The target is the circadian clock protein KaiB from Verrucomicrobiaceae: MTTDDTNHPGSEADGNAWELKLFVAGQSPKSVMAYANLRRACEHFLPGRYTIELVDLTRSGQAALAKQYQVVAIPTLIRTQPDPQKRIIGSLSDLQRLVSDLELGSPIHSPPTPS

The starting antibody Fv, with its heavy chain (HC) and light chain (LC) each numbered sequentially, is: VH: EVKLEESGGGLVQPGGSMKLSCAASGFTFSDSPMDWVRQSPEKGLEWVAEIELKVLEYAIHYAESVKGRFTVSRDDSKSSVYLQMNSLRAEDTGIYYCSGDGFQYWGQGTLVTVSA VL: QVVLTQSPGIMSASPGEKVTITCSASSSVRSIYWFQQKPGTSPKLWIYSASILASGVPARFRGSGSGTSYSLTISRMEAEDAATYYCQQAESYPYTFGGGTKLEIK

This is the structural model for those sequences.
């Protein structure tokens, strides 16, 4: 199951794992696009170093999490780690903006490279 | 109207080379990953290669059966993707499709026949 | 790599019959695609994200499933539905297709 878990690579023990929550309401075209784009970007820039939690508001128990993060539109992406928290609303259709807004590939989030 | 048009197929001997082209229109090519998929009666549909868009650093992936022999490339200014095929084998015979934007768009295919 | 096994390989259905085609994955995937292909034409995206119909696909088609078990269902077979249907996963490299199901009209 290793290759199917690329969206599930890191653990809290890694310390460098990015944590992302994508709030959806079932499977709308916008939500499917948002997830696909997020997964592609994270897999390229953060192989083995990210988790994506899909928070489906049609499922029991998820409304409290949406309230906690003040989610008022679907889909909404929230990067909860690394700090600071980032929020992006919509289908994430502009991949360049997604990459820049999440600071994917930015050296400010990269550990020093061992020689 | 989205259009993908493959070209460059034909008859080639084993060990030979061939370059396929795919010209695209009707969508924002530079925002789209592009894939090559081939089809034969023996193996059905088989994914061959993918090249990502610029923001993902044009990342490239190949099927194991073609690594080291095939090279995918793209030219965003011409809305085109290419497949250079070297050291061709009989098992590379098939119809080659280019596919765009996460397999939403497909060309009509170009036939590659590798036969002695 | 993820192997997709389709069943049946070939089937026939009369107009109005319910048709079910299955796709089994060797390991869990988040979703799959379905493609329709008629002789002499390229594949067409038919269903994506396991259950969402592509633009222009008739409402009699339904996709369902999760994990390792997926299906495509036609509630009432029509002559135009005769085609070969392929499932695909495009979540992990290498991307893989099922072997296809040829659906014929009786």
């Amino acid at each position: 199951m290793t290759t199917d878990d690329t969206n599930h690579p890191g653990s809290e023990a890694d310390g460098n794992a990015w944590e992302l929550k994508l709030f959806v309401a079932g499977q709308s075209p916008k939500s499917v696009m948002a997830y696909a784009n997020l997964r592609r970007a994270c897999e390229h820039f953060l192989p083995g170093r990210y988790t994506i939690e899909l928070v489906d508001l049609t499922r029991s128990g998820q409304a409290a999490l949406a309230k906690q993060y003040q989610v008022v539109a679907i889909p909404t992406l929230i990067r909860t780690q690394p700090d600071p928290q980032k929020r992006i609303i919509g289908s994430l259709s502009d991949l360049q903006r997604l990459v820049s807004d999440l600071e994917l590939g930015s050296p400010i989030h990269s550990p020093p490279t061992p020689s | 109207e989205v259009k993908l048009e493959e070209s460059g197929g034909g008859l080639v001997q084993p060990g030979g080379s061939m370059k396929l082209s795919c010209a695209a229109s009707g969508f924002t090519f530079s925002d789209s990953p592009m894939d090559w998929v081939r089809q034969s009666p023996e193996k059905g549909l088989e994914w061959v290669a993918e090249i990502e868009l610029k923001v993902l650093e044009y990342a490239i992936h190949y099927a194991e059966s073609v690594k080291g022999r095939f090279t995918v490339s793209r030219d965003d200014s011409k809305s085109s993707v290419y497949l250079q095929m070297n050291s061709l084998r009989a098992e590379d015979t098939g119809i080659y499709y280019c596919s765009g934007d996460g397999f939403q768009y497909w060309g009509q295919g170009t036939l590659v026949t590798v036969s002695a | 790599q993820v192997v997709l096994t389709q069943s049946p390989g070939i089937m026939s259905a009369s107009p109005g019959e319910k048709v079910t085609i299955t796709c089994s994955a060797s390991s869990s995937v988040r979703s799959i695609y379905w493609f329709q292909q008629k002789p002499g034409t390229s594949p067409k995206l038919w269903i994506y994200s396991a259950s969402i119909l592509a633009s222009g696909v008739p409402a009699r088609f339904r996709g369902s499933g999760s994990g390792t078990s997926y299906s495509l269902t036609i509630s009432r077979m029509e002559a135009e539905d005769a085609a070969t249907y392929y499932c695909q996963q495009a979540e992990s490299y290498p991307y893989t297709f099922g072997g296809g199901t040829k659906l014929e009209i009786k």

All structures and binding effects here come from a prediction model, so they are plausible estimates rather than measurements.

The first trial combines HC A59L with LC S28R/S49T. HC Ala59 rests against KaiB His44, LC Ser28 has no steady partner, and LC Ser49 hydrogen-bonds to KaiB Gln27 and touches Val32. The variant ranks far lower than the start, which remains the working design. No reliable complex emerges, so contacts cannot show which mutation is responsible.

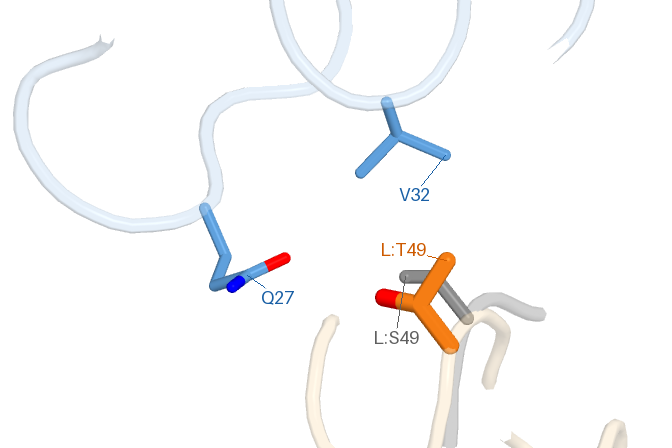
LC S49T beside KaiB Gln27 and Val32, with the old side chain gray, the new one orange and target residues blue. These views use one predicted model apiece and draw its polar contacts as dashes; the text follows the consensus of the predictions, so the two can differ.

HC E57D shortens a CDR-H2 glutamate that hydrogen-bonds to KaiB His44. Predicted binding is about the same, and the mutation is not kept. Aspartate preserves the bond and also lies against the histidine, suggesting that either acid can reach it.

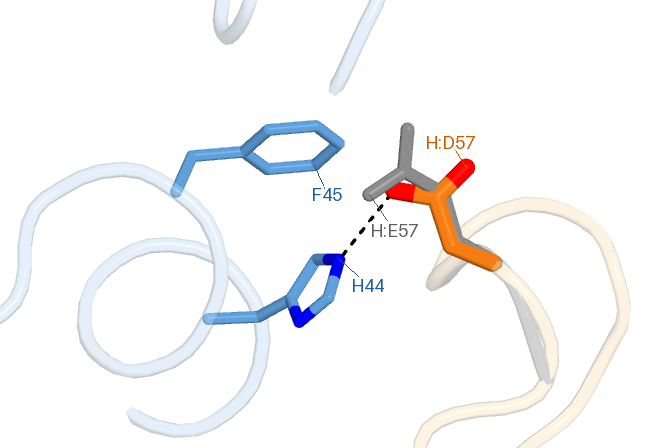
HC E57D with KaiB His44 and Phe45.

Next, HC L53I is paired with LC S92P. HC Leu53 in CDR-H2 contacts KaiB Leu95, while LC Ser92 in CDR-L3 has no consistent contact. The pair ranks higher and enters the working design. Isoleucine still meets Leu95, and proline finds no steady partner. However, neighboring LC Glu91 trades a backbone hydrogen bond to KaiB Arg39 for a salt bridge, and now touches and hydrogen-bonds to KaiB Tyr35. Proline may restrain the loop in a useful shape, though the two mutations are not separated.

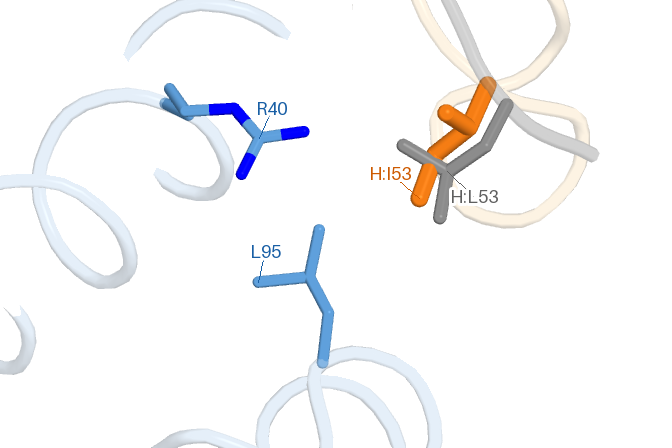
HC L53I with KaiB Arg40 and Leu95.

HC V55F comes with LC Y48R/I52Y. HC Val55 in CDR-H2 sits against KaiB Leu95, Gln96 and Val99, framework residue LC Tyr48 touches Val32, and LC Ile52 in CDR-L2 grazes the region around Pro29. This combination is predicted to bind worse and is dropped. The antibody docks differently: phenylalanine lies among KaiB Val24, Gln27, Ser31, Val32, Tyr35 and Leu54, arginine forms a salt bridge with Glu43, and both new LC side chains reach Pro47. The larger residues may not fit the earlier arrangement.

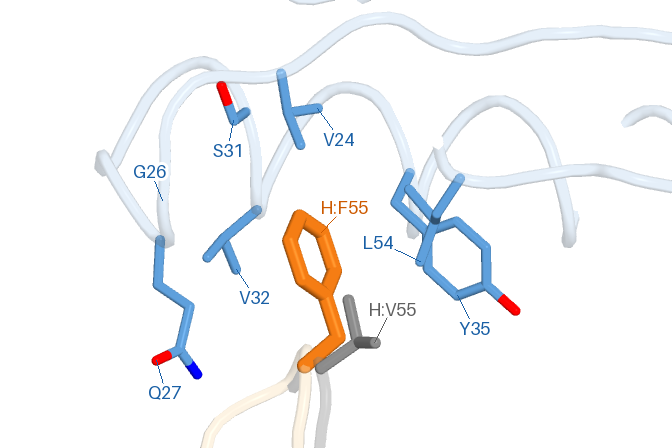
HC V55F with KaiB Val24, Val32, Tyr35 and Leu54, the old binder overlaid on the new pose.

LC R30Y replaces a CDR-L1 arginine that leans on KaiB Tyr35. It outperforms the working design in silico and is carried forward. The tyrosine nestles among KaiB Val24, Gly26, Gln27, Ser31, Val32, Tyr35 and Leu54, hydrogen-bonding through its hydroxyl to the Gly26 backbone and through its own backbone to Gln27. Nearby, LC Ser31 reaches KaiB Val32, LC Ile52 reaches Pro29, and the LC Gly65 backbone bonds to Gln27. Filling this partly hydrophobic pocket with a polar-tipped ring apparently outweighs the loss of some CDR-H2 packing against KaiB His44, Leu95 and Val99.

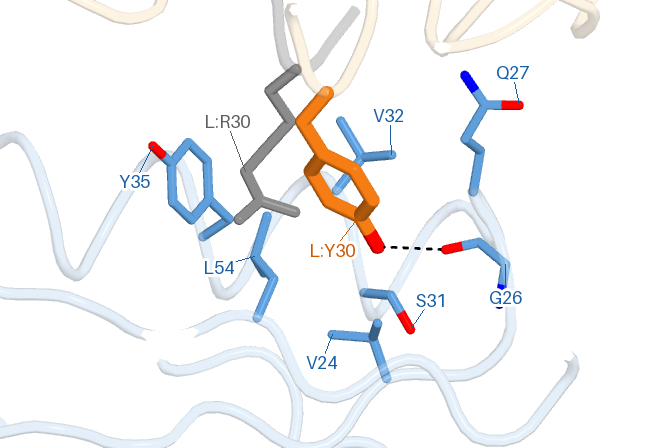
LC R30Y with KaiB Val24, Gly26, Tyr35 and Leu54, the old binder overlaid on the new pose.

LC Y30R/P92S restores two starting residues, replacing the tyrosine in the pocket and a proline that only brushes KaiB Arg39. The result ranks lower and is set aside. Arginine contacts just Tyr35, and the neighboring LC contacts vanish as the CDR-H2 packing returns. Serine remains as peripheral as proline, so the vacated pocket is the likelier cause.

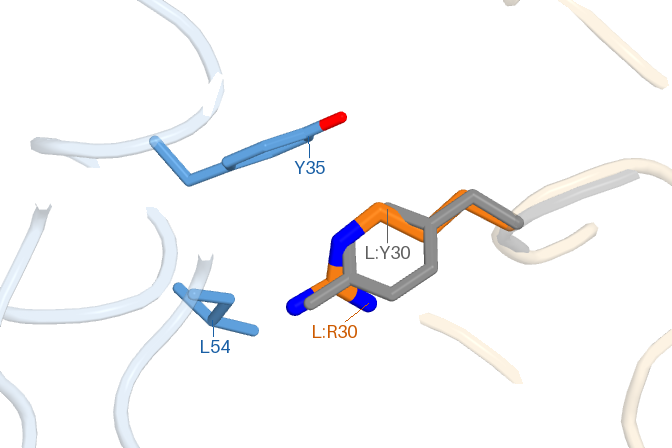
LC Y30R with KaiB Tyr35 and Leu54, the old binder overlaid on the new pose.

The next trial joins HC L56W to LC S49D/P92E. HC Leu56 in CDR-H2 fits against KaiB Arg40, Ala41 and Leu95, with a backbone hydrogen bond to His44. LC Ser49 touches Val32, and LC Pro92 skims Arg39. Predicted binding is far worse, and none of the mutations is kept. The antibody cannot be placed with confidence. Crowding by tryptophan or an acid beside hydrophobic Val32 could contribute, but both are conjecture.

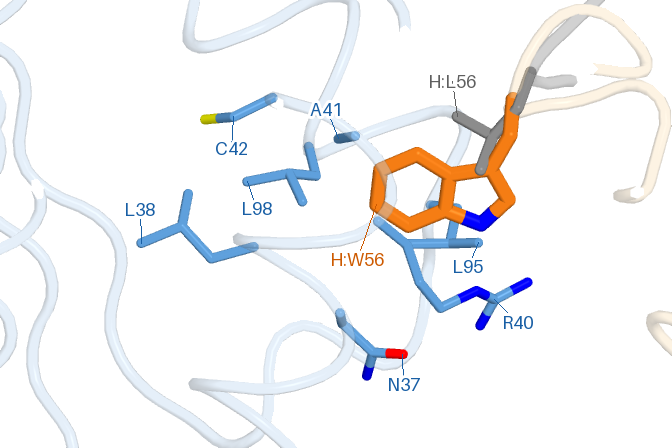
HC L56W with KaiB Arg40, Ala41 and Leu95, the variant overlaid on the earlier design's pose.

HC I53L/E57R is tried with LC Y30F. HC Ile53 lies at the fringe of KaiB Arg40 and Leu95, HC Glu57 touches and hydrogen-bonds to His44, and LC Tyr30 fills the pocket. The variant underperforms by a wide margin in silico and is discarded. Its docking is too uncertain to interpret. Phenylalanine lacks the hydroxyl that bonds to KaiB Gly26, and arginine reverses the charge beside His44, so either could matter.

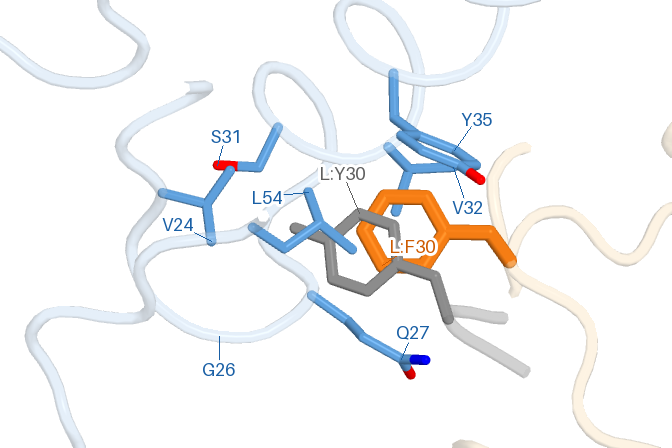
LC Y30F with KaiB Val24, Gly26, Tyr35 and Leu54.

LC S49T, now alone, adds a methyl group to the CDR-L2 serine next to KaiB Val32. The ranking is essentially unchanged, and serine stays. Threonine keeps the Val32 contact, although LC Ile52 loses its contact with Pro29. This tolerance hints that the other mutations caused the drop in the first trial, but the background has changed since then.

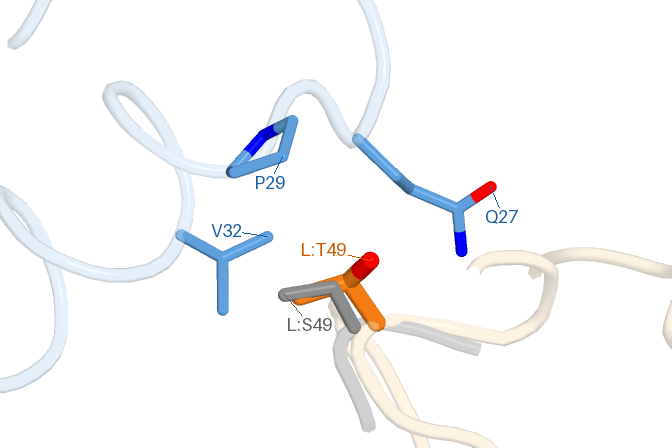
LC S49T with KaiB Gln27, Pro29 and Val32.

HC V55G/L56M alters adjacent CDR-H2 residues. The valine contacts KaiB Leu95 and Gln96, and the leucine contacts Arg40, Ala41 and Leu95. This pair ranks far lower and is not adopted. Glycine makes only glancing contacts, while methionine lies along Arg40, Ala41 and His44 but misses Leu95. HC Ile53 regains Leu95, yet HC Pro33 comes away from Arg40 and LC Glu91 loses a bond to Arg39. Compact, branched side chains probably seat this loop better than flexible glycine and methionine do.

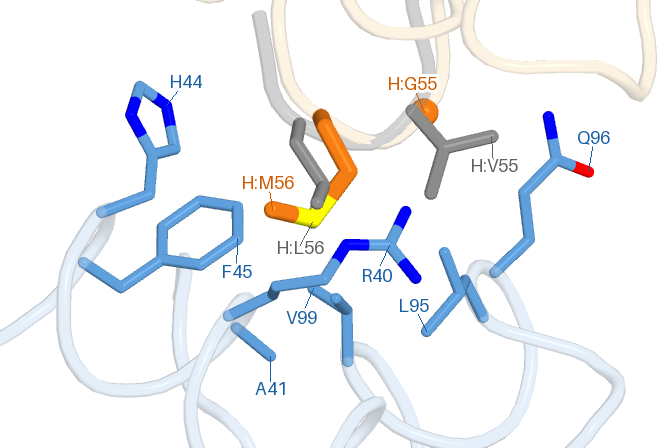
HC V55G/L56M with KaiB Arg40, Ala41, His44, Leu95 and Gln96.

HC E52R is combined with LC Y30F/Y95E. HC Glu52 in CDR-H2 forms a salt bridge with KaiB Arg40, LC Tyr30 occupies the pocket, and LC Tyr95 in CDR-L3 has no stable target contact. The variant is predicted to bind far worse, leaving the working design unchanged. There is no dependable complex to inspect. Repulsion between the new arginine and Arg40 is plausible, but it cannot be separated from the effects of replacing the tyrosines.

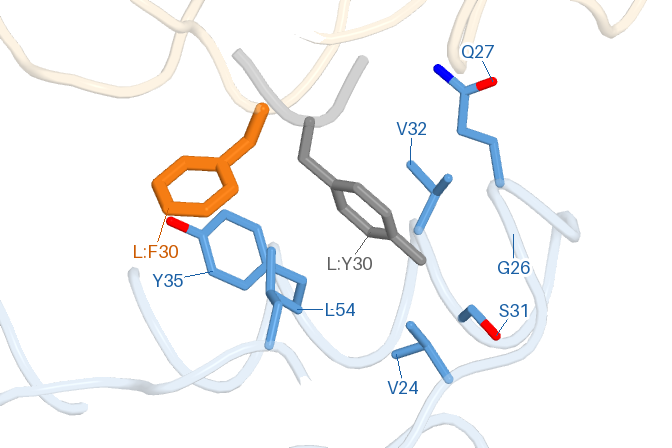
LC Y30F with KaiB Val24, Gly26, Tyr35 and Leu54, the variant overlaid on the earlier design's pose.

HC I53L and LC Y30K change the isoleucine loosely adjoining KaiB Arg40 and Leu95, and the tyrosine in the pocket. Together they rank far lower, and neither is retained. Lysine scarcely reaches KaiB Tyr35, and the supporting contacts from LC Ser31 and LC Gly65 disappear. Leucine meets Leu95 and some other packing returns, but this apparently cannot compensate for a flexible, charged side chain that leaves the pocket empty.

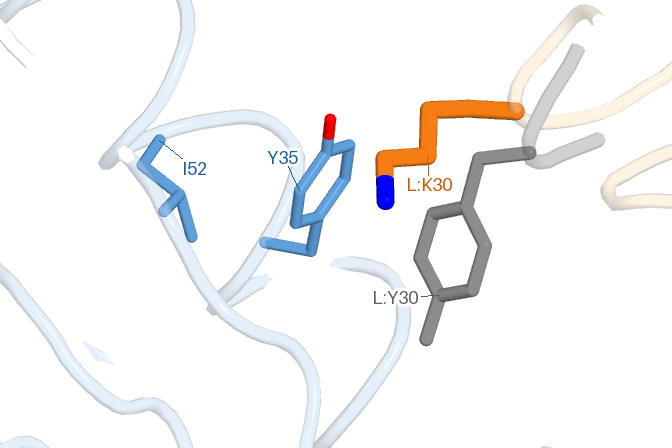
LC Y30K with KaiB Tyr35 and KaiB Ile52, the old binder overlaid on the new pose.

HC E57D is next tested with LC A50T/I52V. HC Glu57 hydrogen-bonds to KaiB His44, while in CDR-L2, LC Ala50 grazes Gln27 and LC Ile52 rests on Pro29. The combination is predicted to bind better and becomes the working design. Aspartate and valine preserve the earlier contacts, and threonine now lies against Gln27 and hydrogen-bonds to it. KaiB Arg39 forms a salt bridge with LC Glu91 in place of a backbone bond, a contact that varies between models, and gains packing and a backbone bond from LC Pro92. Since HC E57D was neutral earlier, the threonine is an appealing explanation, though no trial isolates it.

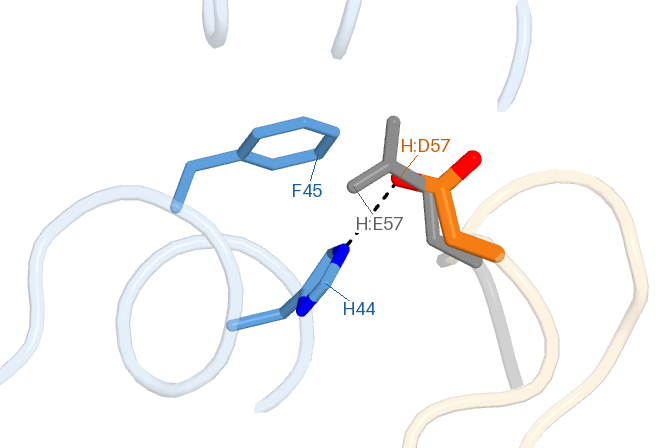
HC E57D with KaiB His44 and Phe45.

LC S49H puts a ring in place of the serine touching KaiB Val32. It underperforms heavily in silico and is rejected. Histidine still meets Val32, but LC Tyr30 loses its packing against KaiB Val24 and Gly26, and LC Ser31 parts from Val32. As threonine is tolerated here, the larger ring probably keeps CDR-L1 from settling fully into the pocket.

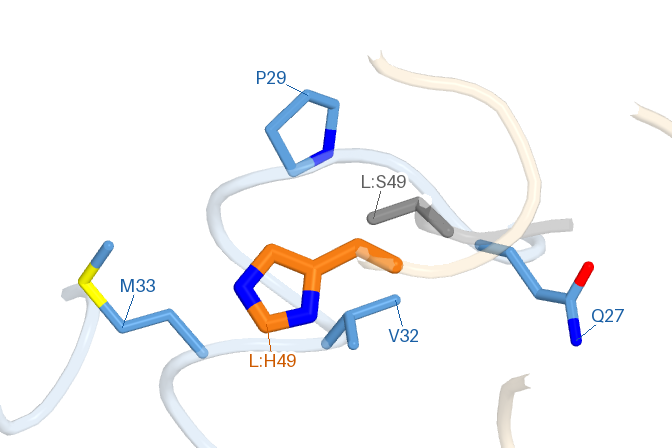
LC S49H with KaiB Gln27, Pro29, Val32 and Met33.

HC I53L/L56I accompanies LC Y30I. HC Ile53 is marginally in contact with KaiB Arg40 and Leu95, HC Leu56 sits against both and Ala41, and LC Tyr30 fills the pocket. This variant ranks far lower and is not kept. The antibody shifts, leaving HC Ile56 only with His44 and LC Ile30 only with Tyr35. HC Pro33 also loses Arg40, and LC Thr50 loses Gln27. Isoleucine seems too short to replace the tyrosine, and its branching may suit HC 56 poorly, but the effects are entangled.

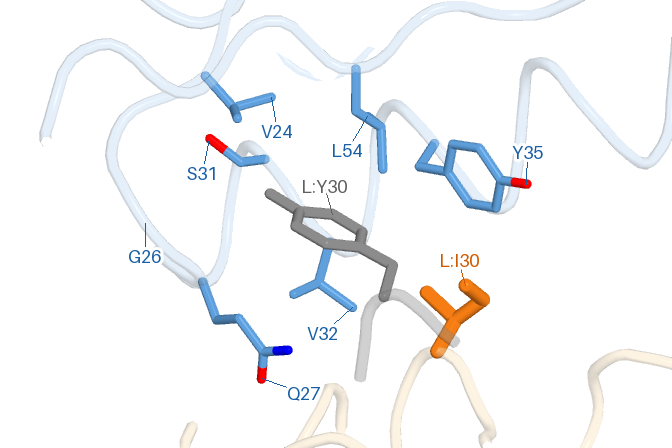
LC Y30I with KaiB Val24, Gly26, Tyr35 and Leu54.

The best design carries HC L53I/E57D and LC R30Y/A50T/I52V/S92P, ranks far higher than the start and has a confidently predicted interface: VH: EVKLEESGGGLVQPGGSMKLSCAASGFTFSDSPMDWVRQSPEKGLEWVAEIEIKVLDYAIHYAESVKGRFTVSRDDSKSSVYLQMNSLRAEDTGIYYCSGDGFQYWGQGTLVTVSA VL: QVVLTQSPGIMSASPGEKVTITCSASSSVYSIYWFQQKPGTSPKLWIYSTSVLASGVPARFRGSGSGTSYSLTISRMEAEDAATYYCQQAEPYPYTFGGGTKLEIK

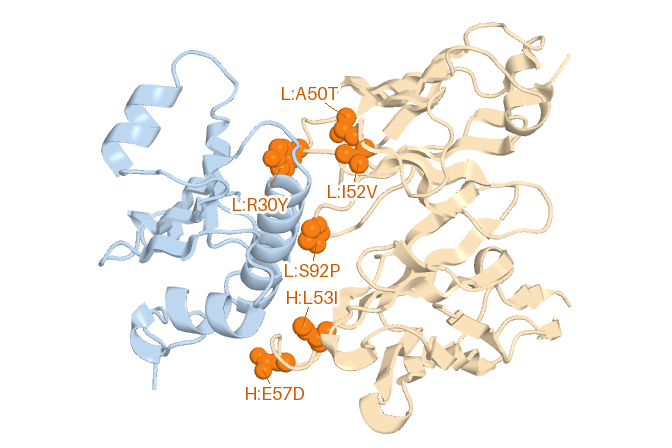
The final complex, with KaiB pale blue, the antibody pale orange and side chains that differ from the start as orange spheres.

The predictions most clearly favor tyrosine at LC 30, filling the pocket lined by KaiB Val24, Val32, Tyr35 and Leu54 and bonding to the Gly26 backbone. Beside it, they favor a small serine or threonine at LC 49. With support only from combined mutations, they also favor threonine at LC 50 for KaiB Gln27, and proline at LC 92 next to the LC Glu91 salt bridge with Arg39. On the heavy chain, the preferred designs keep an acid at HC 52 for KaiB Arg40, either acid at HC 57 for His44, and valine and leucine at HC 55 and 56 against the surface around Leu95.

The clearest things to avoid are arginine at LC 30 and a ring as bulky as histidine at LC 49. Lysine, isoleucine or phenylalanine at LC 30, charge reversals at HC 52 or 57, and changes of size or shape at HC 55 or 56 also warrant caution, although each appears only in a lower-ranking combination and its own share is unknown.